# Minibinder mutants against a hemerythrin-like domain-containing protein

Target, a hemerythrin-like domain-containing protein: MDHSLETRPGLPDALRVLLRDYPREGWEQDPSFHGLVSFWLGMHLHFRDALGLMRGDAEALLDRRLDPASWAPRLARTGGGFVQHLHGHHGIEDDHYFPLLSARDARLARGFDILDADHHALDGHLDAFVRDANAALSALKDEDALRTGAGRLHEGLLRLDRFLDRHLTDEEELIVPVILRDGEAGLR

Starting binder: MEIKFYMKKKDEMTKEELKLLKKQAKEFKKEALEKYGGSEDDIEFFDRYLKYASDKGVEYYFKVD

All structures and outcomes here are computed rather than measured, and real binding may differ.

## Methionine in place of Leu21

Methionine in place of Leu21 in the binder is predicted to leave binding as is. Either hydrophobic side chain rests against target Gln84 from the first helix. The starting binder remains the parent.

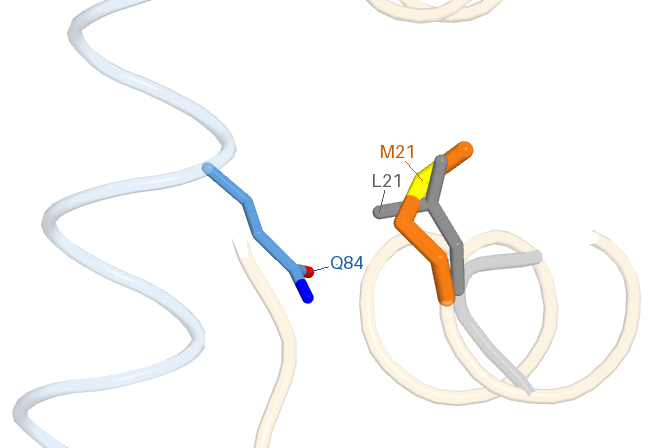
Methionine (orange) in place of Leu21 (gray), with target Gln84 (blue). In every panel, a dashed line is a polar contact in that particular model; some don't hold up in repeat predictions, and the text doesn't count them.

## Valine in place of Leu33, tyrosine in place of Phe46

The binder takes valine in place of Leu33 and tyrosine in place of Phe46. What follows is enhanced predicted binding. Position 33 only grazes target Phe39 either way. On the second helix, Tyr46 keeps the ring's contacts with target Phe39 and Met43 and adds a hydrogen bond to His85. That bond may help, though the two effects are not separated. This mutant becomes the parent.

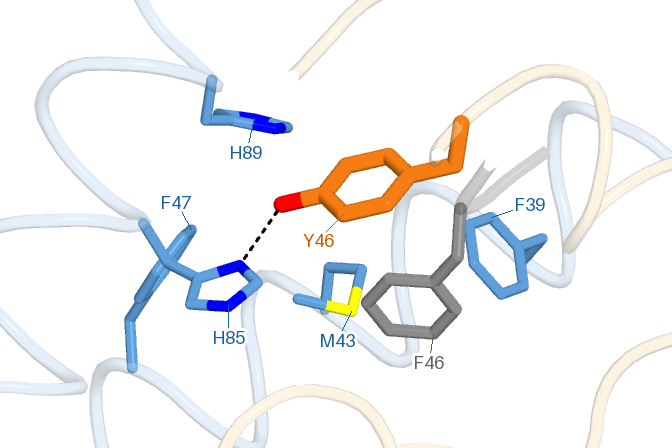
Tyrosine in place of Phe46, with target Phe39, Met43 and His85.

## Glutamine in place of Glu27

Here glutamine in place of Glu27 keeps predicted binding steady. Charged or neutral, this first-helix residue hardly reaches target Arg77. The parent stays.

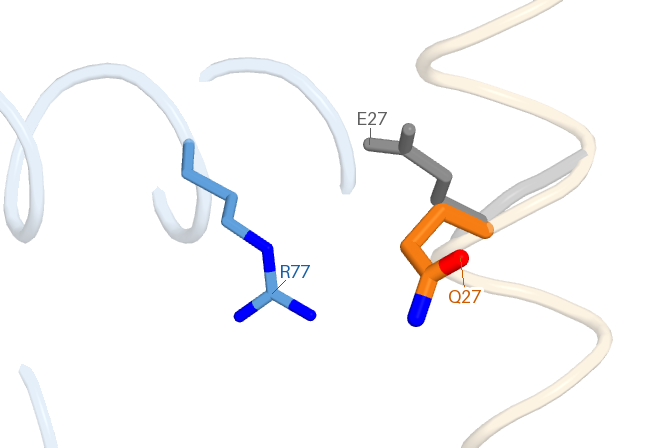
Glutamine in place of Glu27, with target Arg77.

## Glutamine in place of Lys29

Glutamine in place of Lys29 is predicted to strengthen binding. The lysine only brushes target His85, whereas the neutral amide settles against it. Small gains along the binder's strands, including a backbone hydrogen bond from Val58 to target His87, may contribute. Gln29 is carried forward.

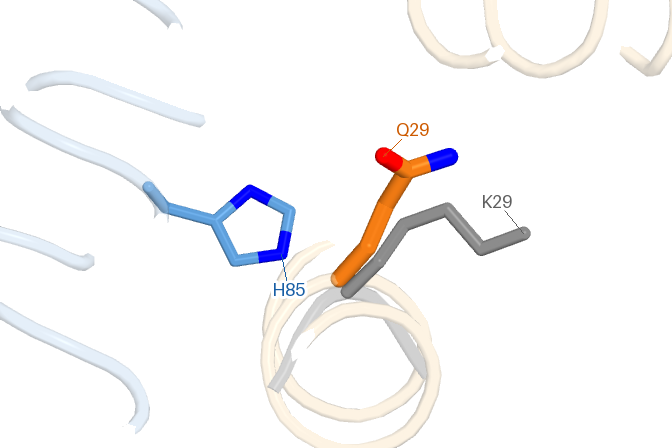
Glutamine in place of Lys29, with target His85.

## Phenylalanine in place of Tyr46

The binder reverts to phenylalanine in place of Tyr46, with no net effect on modelled binding. The ring keeps target Phe39 and loses Ile92. In this parent Tyr46 already lacks its hydrogen bond to target His85, which may be why the hydroxyl is dispensable. The parent retains tyrosine.

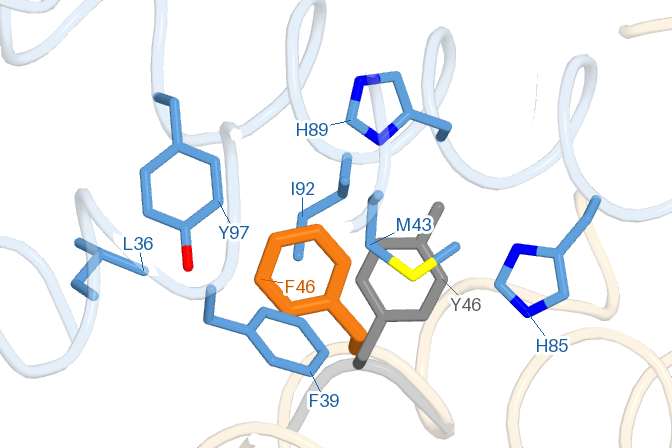
Phenylalanine in place of Tyr46, with target Phe39, His85 and Ile92.

## Threonine in place of Gln24

Here threonine in place of Gln24 sharply lowers predicted binding. The first helix loses its hydrogen bond to target Gln84, and the binder docks differently. Threonine makes no lasting contact, probably because it is too short to span the gap. Gln24 stays.

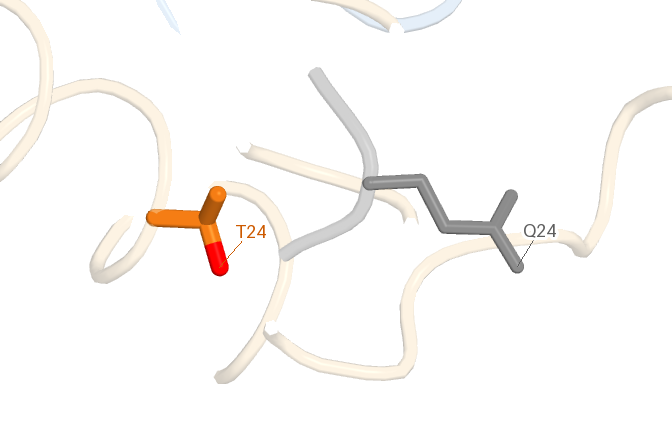
Threonine in place of Gln24, with the parent overlaid on the mutant's pose.

## Glutamine in place of Phe28, tryptophan in place of Asp41

Glutamine in place of Phe28 and tryptophan in place of Asp41 are predicted to weaken binding greatly. From the first helix, Phe28 nestles among target Met43, His46, Phe47, Ala50, Gly81, Phe82 and His85; glutamine keeps only Gly81 and His85. Trp41 gains packing against target Leu36, Phe39 and Arg188. Vacating the largely nonpolar pocket is a plausible cause, but either mutation could contribute. Neither is kept.

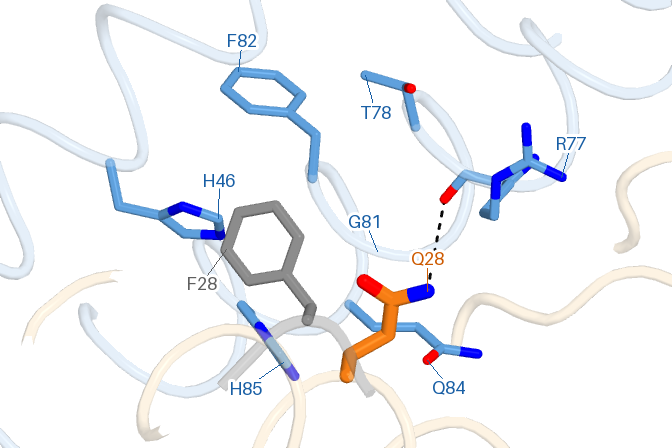
Glutamine in place of Phe28, with target His46, Gly81, Phe82 and His85.

## Glutamine in place of Asp41

The binder takes glutamine in place of Asp41, and no net effect is predicted. This second-helix residue now lies against target Arg188, which aspartate only skims, apparently to little benefit. The parent is unchanged.

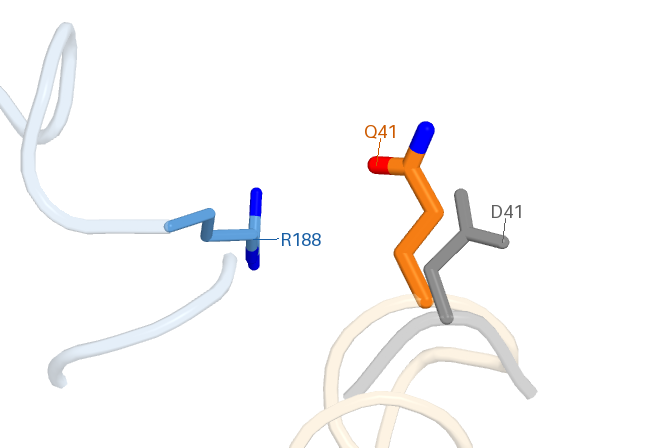
Glutamine in place of Asp41, with target Arg188.

## Leucine in place of Phe28, phenylalanine in place of Tyr46

Here leucine in place of Phe28 and phenylalanine in place of Tyr46 steeply lower predicted binding. Leu28 retains only target Gly81 and His85, while Phe46 trades target Ile92 for Met43. Since Phe46 alone is neutral, the likely cause is that leucine underfills the pocket in this binding position. The parent stays.

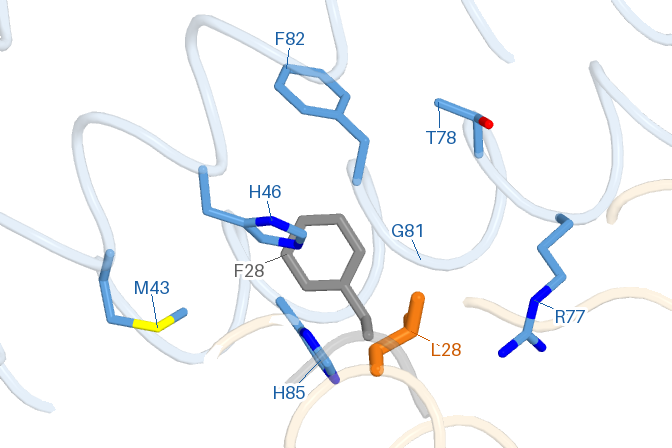
Leucine in place of Phe28, with target Met43, His46, Gly81 and His85.

## Lysine in place of Met7, phenylalanine in place of Tyr46

Lysine in place of Met7 and phenylalanine in place of Tyr46 are expected to strengthen binding. On the first strand, methionine touches target Asp127 and Val130; lysine gives up Val130 but forms a salt bridge with Asp127. Phe46 adds target Leu36 and Tyr97 to its contacts. Because Phe46 alone changes little, the charge pair probably drives the gain. Both mutations enter the parent.

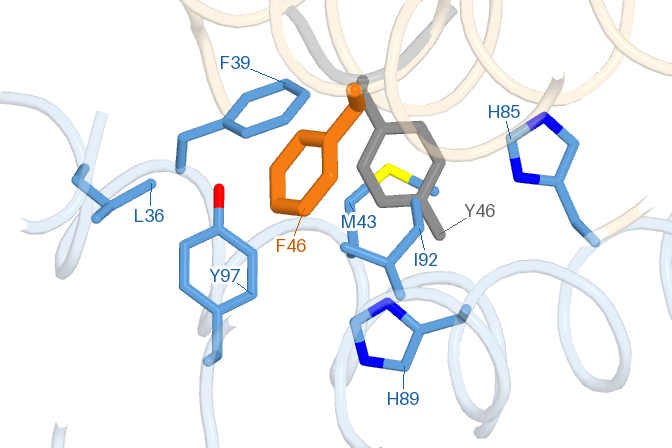
Phenylalanine in place of Tyr46, with target Leu36, Phe39, Ile92 and Tyr97.

## Leucine in place of Phe28, glutamate in place of Asp42

The binder takes leucine in place of Phe28 and glutamate in place of Asp42. What follows is enhanced predicted binding. The binder shifts, and Leu28 lies against target Arg77, Gly80 and Gly81. Glu42 keeps target Phe39, while the salt bridge to target Arg188 passes to binder Asp41. Binder Phe45 also picks up target Leu36 and Phe39.

Leucine may suit this shifted arrangement because glycines leave a flat surface that it can approach closely, though neither mutation can be credited alone. Both are carried forward.

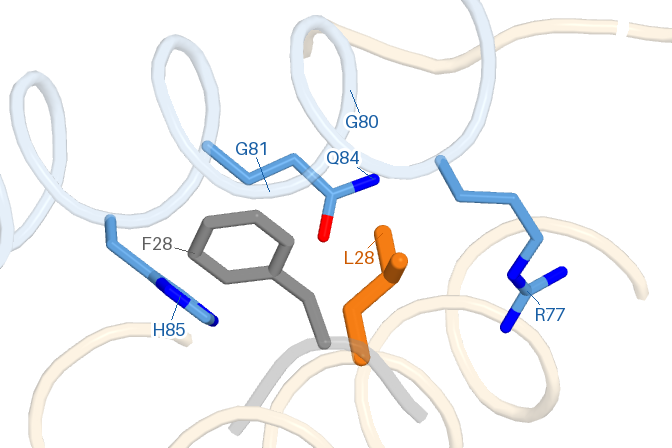
Leucine in place of Phe28, with target Arg77, Gly80 and Gly81 and the parent overlaid on the mutant's pose.

## Methionine in place of Gly38

Here methionine in place of Gly38 raises predicted binding. The loop glycine has no stable contact, and methionine only just reaches target Met43 and His46, so the contacts do not explain the gain. This mutant becomes the parent.

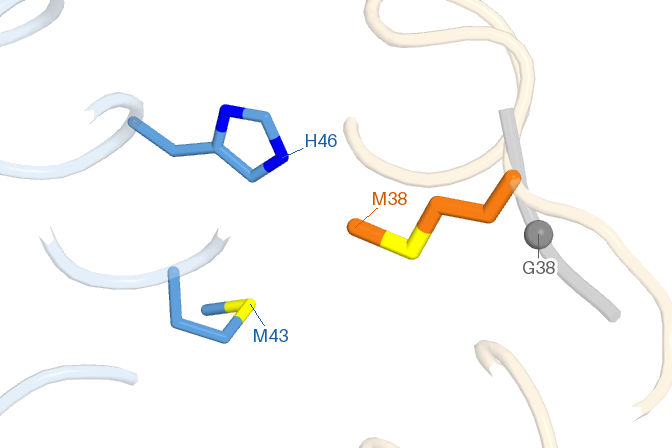
Methionine in place of Gly38, with target Met43 and His46.

## Arginine in place of Ile3, methionine in place of Gln24

Arginine in place of Ile3 and methionine in place of Gln24 are predicted to weaken binding severely, and the mutant cannot be placed reliably. In the parent, Ile3 on the first strand covers target Ala72, Pro73, Ala76 and Leu137, a nonpolar patch likely to disfavor a charge. Methionine also lacks the amide that bonds to target Gln84. Both mutations are dropped.

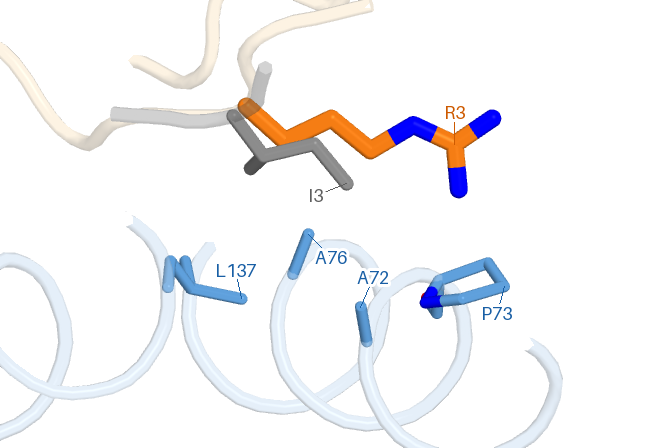
Arginine in place of Ile3, with target Ala72, Pro73, Ala76 and Leu137.

## Aspartate in place of Phe5, histidine in place of Phe62

The binder takes aspartate in place of Phe5 and histidine in place of Phe62. Predicted binding is heavily impaired, with no dependable complex. The parent's Phe5 sits among target Leu75, Ala76, Gly79, Val130, Ala133 and Leu137, while Phe62, on the second strand, covers target Ala76, Arg77 and Gly80. Polar replacements presumably disrupt this hydrophobic packing. The parent stays.

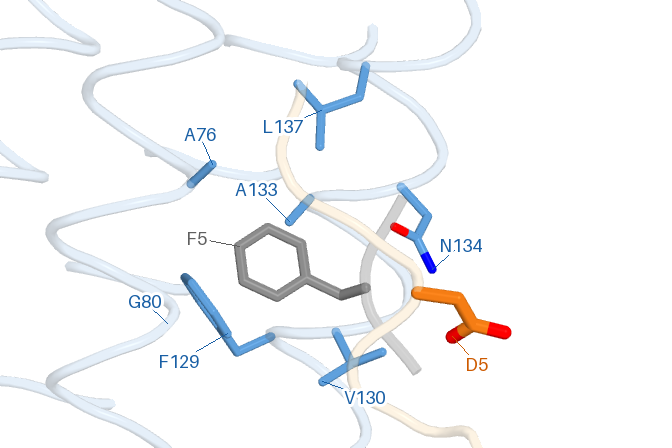
Aspartate in place of Phe5, overlaid on the parent's pose, with target Ala76, Val130, Ala133 and Leu137.

## Aspartate in place of Phe5, leucine in place of Tyr61

Here aspartate in place of Phe5 and leucine in place of Tyr61 greatly lower predicted binding, leaving the binder's position uncertain. Tyr61 scarcely meets target Gln84, so burying a carboxylate at position 5 is the likelier problem, although an effect of Leu61 on the fold is possible. Neither is kept.

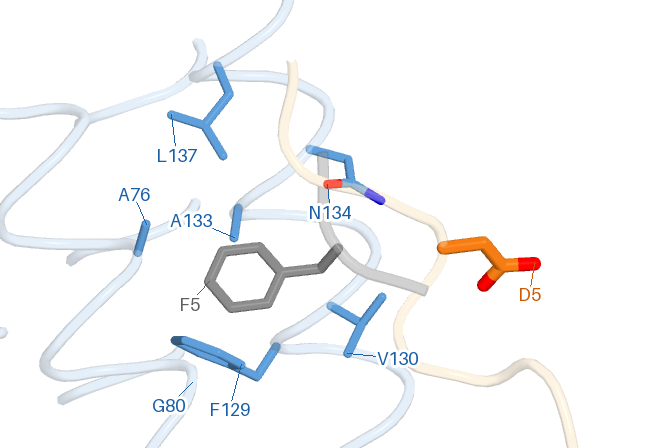
Aspartate in place of Phe5, overlaid on the parent's pose, with target Ala76, Ala133, Asn134 and Leu137.

## Serine in place of Tyr36, glycine in place of Phe62

Serine in place of Tyr36 and glycine in place of Phe62 are expected to weaken binding drastically, and no convincing complex emerges. The parent's Tyr36 leans on target His46 and hydrogen-bonds to Asp49, probably beyond serine's reach. Glycine removes the ring at position 62 and may loosen its strand. The parent is retained.

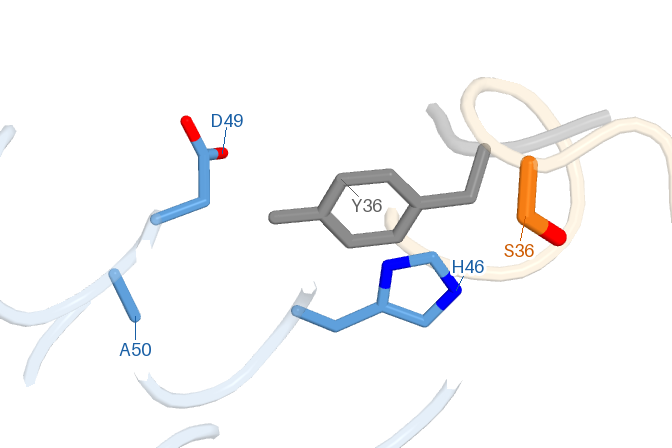
Serine in place of Tyr36, overlaid on the parent's pose, with target His46, Asp49 and Ala50.

## Serine in place of Lys4, tryptophan in place of Glu27

The binder takes serine in place of Lys4 and tryptophan in place of Glu27. A large predicted impairment follows. Position 4 only grazes target Asn134 either way. Trp27 presses against target Arg77, which Leu28 no longer touches. Binder Lys35 loses its salt bridge to target Asp49, and binder Tyr52 its contact with target His96. The bulky ring may unsettle the interface, but Ser4 could also matter. Neither is kept.

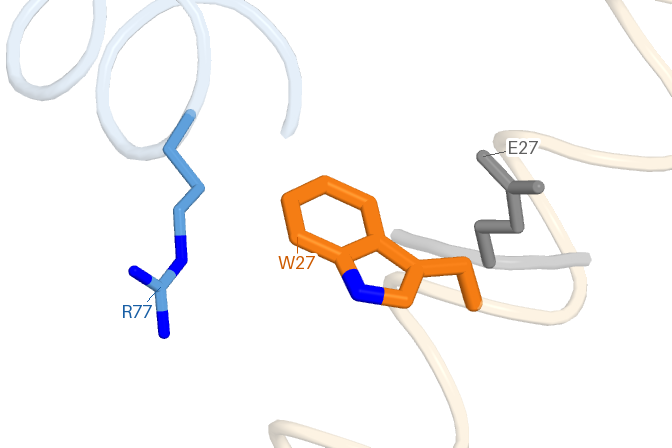
Tryptophan in place of Glu27, with target Arg77.

## The final design and what the target favors

The best design is the parent that gains Met38, with predicted binding far better than the starting binder's. It carries Lys7, Leu28, Gln29, Val33, Met38 and Glu42, with position 46 back at phenylalanine.

Final binder: MEIKFYKKKKDEMTKEELKLLKKQAKELQKEAVEKYGMSEDEIEFFDRYLKYASDKGVEYYFKVD

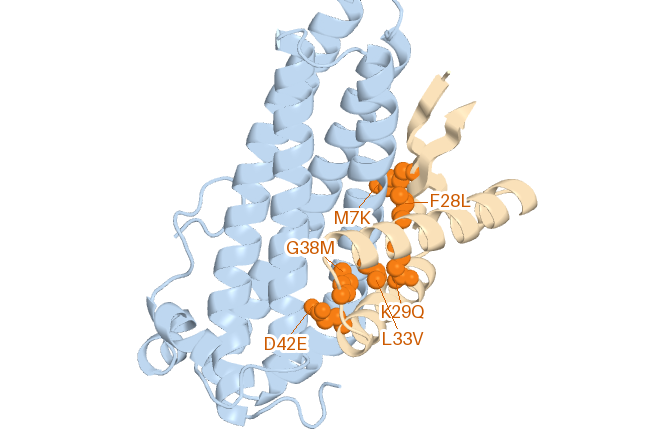
The final complex, with the target pale blue, the binder pale orange and side chains that differ from the start as orange spheres.

The predictions favor hydrophobic strand residues, Ile3, Phe5 and Phe62, over the nonpolar surface around target Ala76, with lysine at position 7 pairing with target Asp127. On the first helix they favor a long amide at 24 for target Gln84, neutral glutamine at 29, and Lys35 and Tyr36 facing target Asp49. Position 28 appears to need a hydrophobic side chain whose best size depends on how the binder sits. The second helix lays Phe45, Phe46, Tyr49 and Tyr52 across target Phe39, Met43 and Ile92, and position 46 tolerates either phenylalanine or tyrosine.

The predictions argue against shortening Gln24 to threonine. From paired mutations, they also caution against charges at 3 or 5, small or polar replacements at 28, 36 or 62, and a bulky ring at 27.